The target was a DUF952 domain-containing protein from Hirschia.

Target sequence: MIVGQNVIMENRLLFKILDATAWQAAIAGELVQAPVDIADGYVHFSTAFQVQETLDKWFQGEEEAVLIAFDANAFGDQLKWEVSRGNDKFPHVYGEVRANQAIKVWYMDIGPSGAPQAPDDALKFELPE

Starting nanobody, numbered sequentially: QVQLQESGGGLVQAGGSLRLSCAASGNLDSIQFQGWYRQAPGKERELVAGIGSGGTTTYADSVKGRFTISRDNAKNTVYLQMNSLKPEDTAVYYCAVFIVSRGTHRSINLYWGQGTQVTVSS

Here is the predicted structure of the unmutated complex.
Amino acid sequence: MIVGQNVIMENRLLFKILDATAWQAAIAGELVQAPVDIADGYVHFSTAFQVQETLDKWFQGEEEAVLIAFDANAFGDQLKWEVSRGNDKFPHVYGEVRANQAIKVWYMDIGPSGAPQAPDDALKFELPE
Amino acid sequence: QVQLQESGGGLVQAGGSLRLSCAASGNLDSIQFQGWYRQAPGKERELVAGIGSGGTTTYADSVKGRFTISRDNAKNTVYLQMNSLKPEDTAVYYCAVFIVSRGTHRSINLYWGQGTQVTVSS
């Protein structure tokens, strides 16, 4: 695991987890957001390292979930890294997120934990540049 | 893999009309979205109009009643008829096509045109 300089300074890729219905709504012009985002007042993201734990904890049995990659630089000052579960910092966006900002989307199959499994391709994905 | 050919932009007086077209070609297995976004200087790119996989159309509130999107399925081409144009419609207009592809994992790829300038003068 690379935790040092590159992960902290180079968390360029942020991942959003949505069910497919929420993604379809976003394509149709609504915001990229989940019910927890509405409740909390900011959009929850994960780093590649954080994705699977989030899926395991909150997405049990979700057969229609998608994993969506975003460029952290698109969010500017709206992006905050805030302590949440396990004393880890998580990326939170205090602002609107829209489908056109997505870089790529993956459908996920249910894995051994009973939650969706993040595809290896997604976790290894690097920004085109 | 996917090519987008945009046309129809230009300069027009307020109240005038333009028609944009975007032809998509290449590997178009399953189109999830075809449509138009626009970006004015200093602003974020925004959805203008689009057609989903089931044929459902969507429009930004700012263009409803003035713009009409249509699709020629045989040509995989979408058209945006822009009537009653306002200076506020001035922007670079981007064709967008989002396609579900198969591979190791099913995914959605977002393809963007190069953009065409629309300028509406007072």

All structures and binding outcomes here were predicted computationally, and none was measured.

Round 1 made the replacements G52->F + H105->V, and predicted binding was stronger than for the starting nanobody. In CDR2, glycine had made no steady contact, whereas phenylalanine lay against Q24, I27 and A28 on a target helix. In CDR3, valine kept histidine's contact with target P119 and added W106. Either could have helped by covering more nonpolar surface, and both entered the running best.

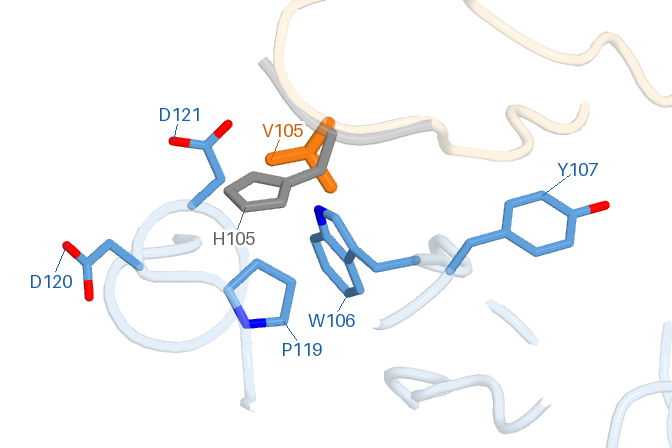
H105->V near target W106, P119 and D121, with the old side chain gray, the new one orange and target residues blue. These views use one predicted model apiece and draw its polar contacts as dashes; the text counts only contacts that most of the models share.

Round 2, S107->Y + I108->D, scored far below the running best. In CDR3, serine had touched target W106, while isoleucine had nestled against target W23, V105 and Y107. The variant could not be placed reliably, plausibly because aspartate brought a charge to that hydrophobic patch.

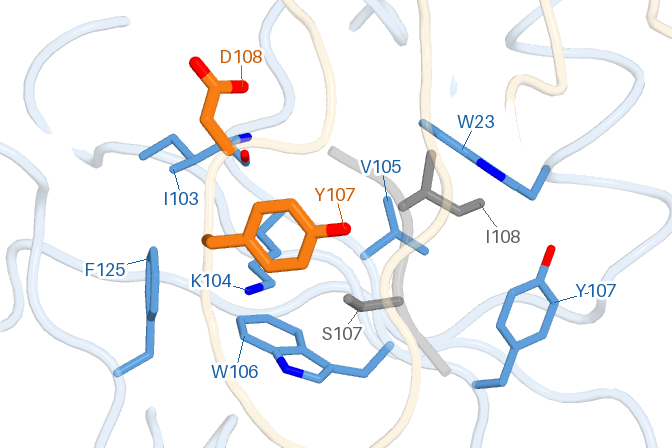
S107->Y + I108->D, laid onto the earlier pose, near target W23, V105, W106 and Y107.

In round 3, S107->I + I108->L gave much lower predicted affinity. The new isoleucine reached target K104 as well as W106. Leucine preserved the backbone hydrogen bond to target V105 but lost contact with target Y107. Side-chain shape may matter here, although the two replacements' effects could not be separated.

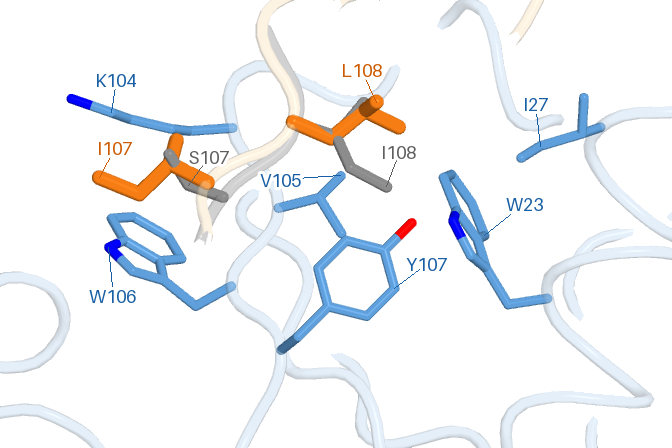
S107->I + I108->L beside target W23 and K104 through Y107.

Round 4 tried F98->W + S107->N and came out about level in the prediction, leaving the running best unchanged. In CDR3, phenylalanine had touched target I27, and the larger tryptophan added W23, A99 and N100. Asparagine, however, only grazed the target strand where serine had rested on W106. A gain and a loss may have cancelled.

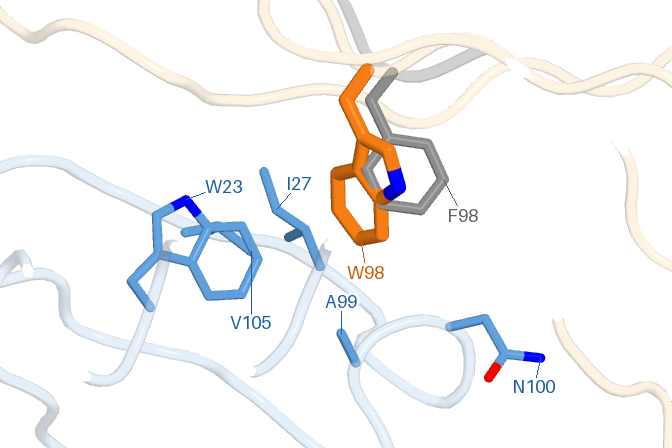
F98->W among target W23, I27, A99 and N100.

With T58->M + I108->F, round 5 fell far behind in the prediction. Threonine in CDR2 had touched target A28 and hydrogen-bonded to its backbone. Methionine lacks the hydroxyl for that bond, and phenylalanine may have been too bulky beside target W23 and V105. Without a dependable structure, both explanations remained guesses.

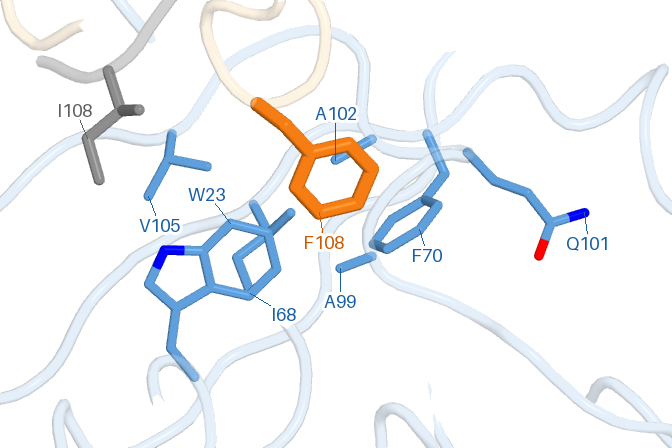
I108->F, superimposed on the earlier pose, near target W23, A102 and V105.

Predicted binding was much weaker for T58->I + V105->L in round 6, and no trustworthy complex emerged. Isoleucine branches like threonine but cannot make its side-chain hydrogen bond to target A28. Losing that bond was one possible cause, and lengthening the binder side chain that had sat on target W106 and P119 was another.

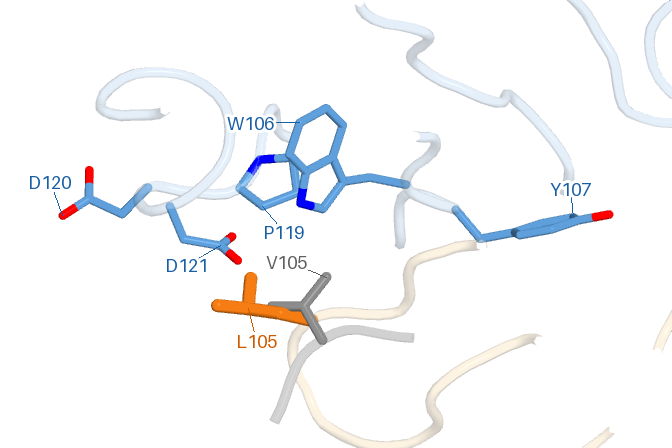
V105->L near target W106, P119 and D121.

Round 7 paired F98->L + N109->R and scored well below the running best. These CDR3 replacements removed an aromatic ring from target I27 and put a positive charge where asparagine had brushed target K104. Poorer packing or repulsion from the lysine could have been responsible, but the variant's placement was too uncertain to tell.

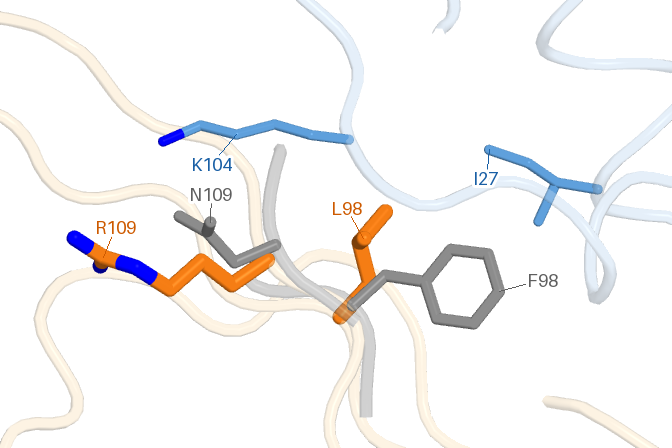
F98->L + N109->R, laid onto the earlier pose, with target I27 and K104.

Round 8, F52->W + I108->L, lowered predicted affinity. Tryptophan held on to target I27 and A28 but, despite its size, lost Q24. Leucine this time retained all of isoleucine's partners, so the contacts offered little explanation beyond the reduced coverage of the helix.

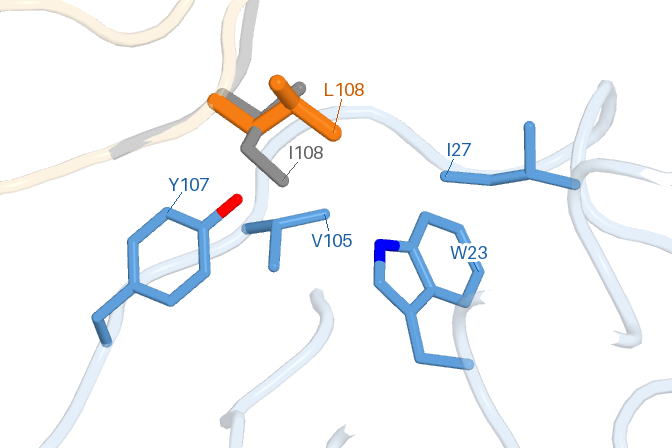
I108->L against target W23, V105 and Y107.

In round 9, F33->N + L110->M came out far behind in the prediction. The CDR1 phenylalanine had leaned on target I27, which asparagine hardly reached, and binder F52 also lost target Q24. Methionine in CDR3 added target W23 to leucine's contact with A102. Losing the ring over hydrophobic I27 seemed the likelier cost.

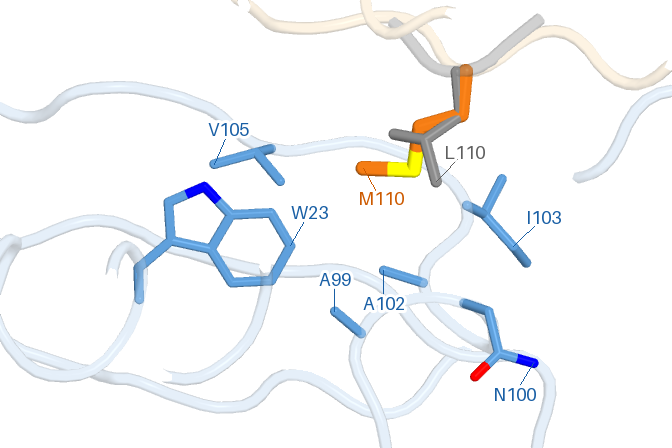
L110->M near target W23, N100 and A102.

Round 10 introduced Q32->M + F33->L in CDR1, and predicted binding was weaker. Methionine traded glutamine's hydrogen bond to target Y107 for contact with I27, while leucine only skimmed I27. Binder F52 again lost target Q24, suggesting that the ring at 33 helped seat the nanobody along the helix.

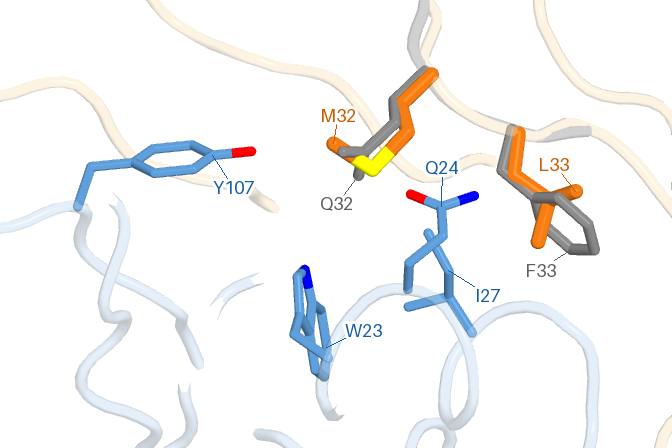
Q32->M + F33->L with target W23, Q24, I27 and Y107.

For R106->E + I108->V in round 11, predicted affinity was far lower. Glutamate in CDR3 kept arginine's packing and backbone hydrogen bond with target Y107. Valine, one carbon shorter than isoleucine, stayed on the target strand but no longer reached W23. That gap may have been costly, though the charge reversal could also have contributed.

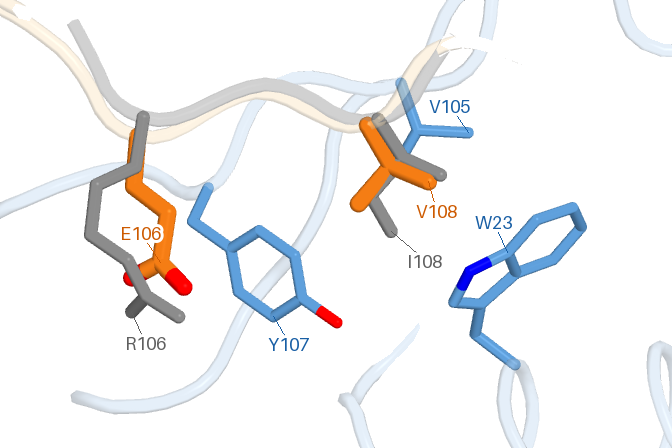
R106->E + I108->V beside target W23, V105 and Y107.

Round 12, Q32->L + I99->V, scored above the running best. Leucine gave up glutamine's hydrogen bond and made only glancing contact with target I27 and Y107. Position 99 in CDR3 had no steady target partner before or after. The contacts did not explain the gain, and both replacements were carried forward.

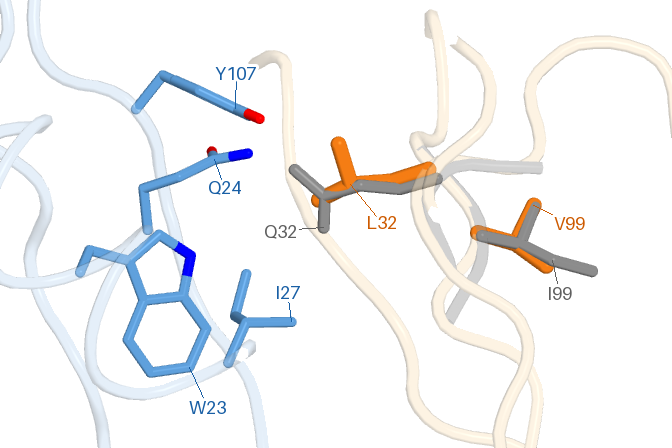
Q32->L + I99->V with target W23, I27 and Y107.

Round 13 tested F98->K + R106->T, which sharply weakened predicted binding. Binder F98 had by now been resting on both W23 and I27 of the target, a nonpolar setting likely to disfavor lysine. Threonine could in principle have kept arginine's backbone bond to target Y107, but there was no reliable structure to check.

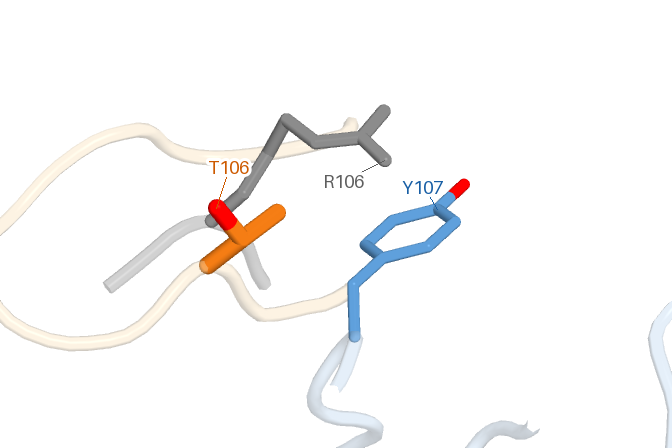
R106->T, superimposed on the earlier pose, beside target Y107.

In round 14, F98->Y + V105->F came out behind in the prediction. Tyrosine kept target W23 and I27 and added a hydrogen bond to the backbone of A99. Phenylalanine at 105 touched target P119 and D121 but lost W106. The added bond may not have repaid the cost of burying a hydroxyl or fitting a ring at 105.

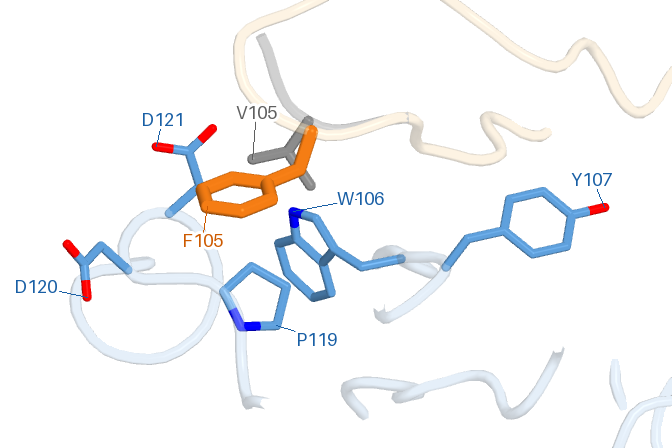
V105->F near target W106, P119 and D121.

F52->W + V105->R, in round 15, scored far below the running best and yielded no convincing arrangement. Tryptophan may have fitted the target helix at Q24, I27 and A28 less well than phenylalanine. Arginine, long and charged, may have been ill suited to valine's spot on target W106 and P119, even with D121 nearby.

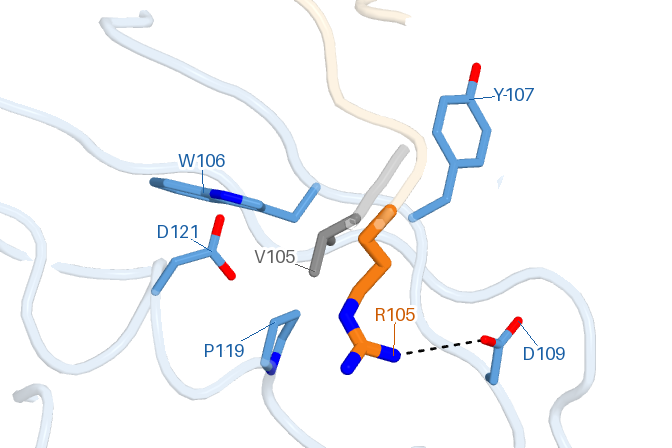
V105->R near target W106, D109, P119 and D121.

Round 16 made V105->S + L110->I, and predicted affinity was higher. Serine let go of target W106 but kept P119 and hydrogen-bonded to D121, a natural partner for a hydroxyl. Isoleucine touched target A102, as leucine had. Hydrogen bonds also appeared between the backbone of binder R45 and target N100, and between binder N109 and target K104. These polar contacts may explain the gain, and both replacements joined the running best.

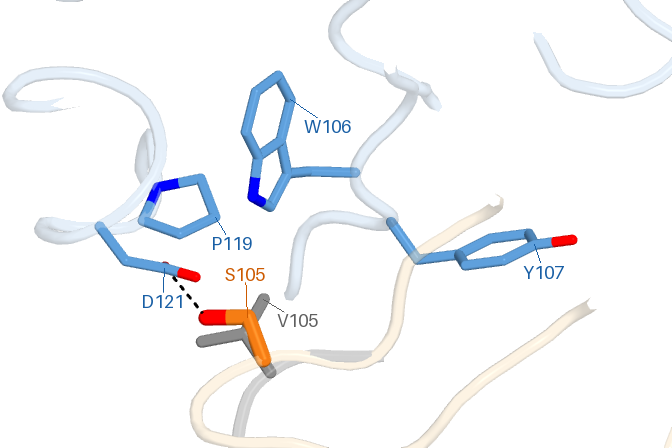
V105->S beside target W106, P119 and D121.

Round 17 combined T58->M + F98->I, and predicted binding was much weaker. The complex could not be modelled with confidence. The pair removed both the hydroxyl that had bonded to target A28 and the ring on target W23 and I27, presumably loosening the hold on that helix.

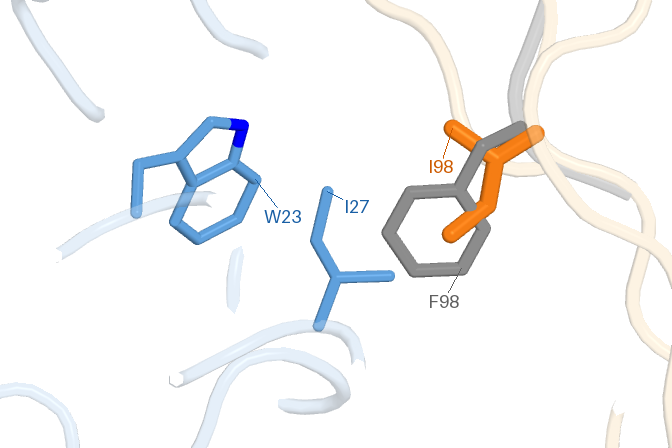
F98->I, laid onto the earlier pose, with target W23 and I27.

The best design overall came from round 16 and finished far ahead of the start in the prediction, with a confidently modelled interface. It carried Q32->L + G52->F + I99->V + H105->S + L110->I.

Final sequence: QVQLQESGGGLVQAGGSLRLSCAASGNLDSILFQGWYRQAPGKERELVAGIFSGGTTTYADSVKGRFTISRDNAKNTVYLQMNSLKPEDTAVYYCAVFVVSRGTSRSINIYWGQGTQVTVSS

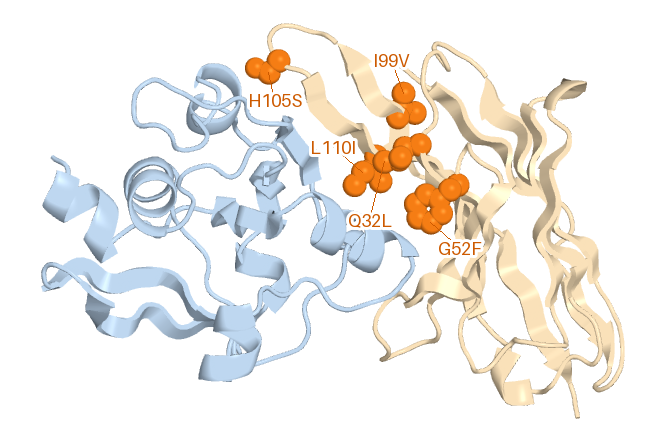
The whole final complex, with the target pale blue, the binder pale orange and side chains that differ from the start as orange spheres.

The predictions favored a binder that held two parts of this target. On the helix spanning target W23 to A28, they favored phenylalanines at binder positions 33, 52 and 98, with a hydrogen-bonding threonine at 58. Along the target strand from K104 to Y107, they favored backbone pairing through binder R106 and I108, with isoleucine also reaching target W23. Around that core, the best design placed a small hydroxyl side chain at 105 against target D121, isoleucine at 110 on target A102, and framework Y37, R45 and W112 at target N100.

Because replacements came in pairs, the cautions are inferences. Every variant that altered binder T58 or I108, or removed the ring at 33 or 98, scored lower. The predictions also argued against charges at 98 and 108, tryptophan at 52 and bulky side chains at 105.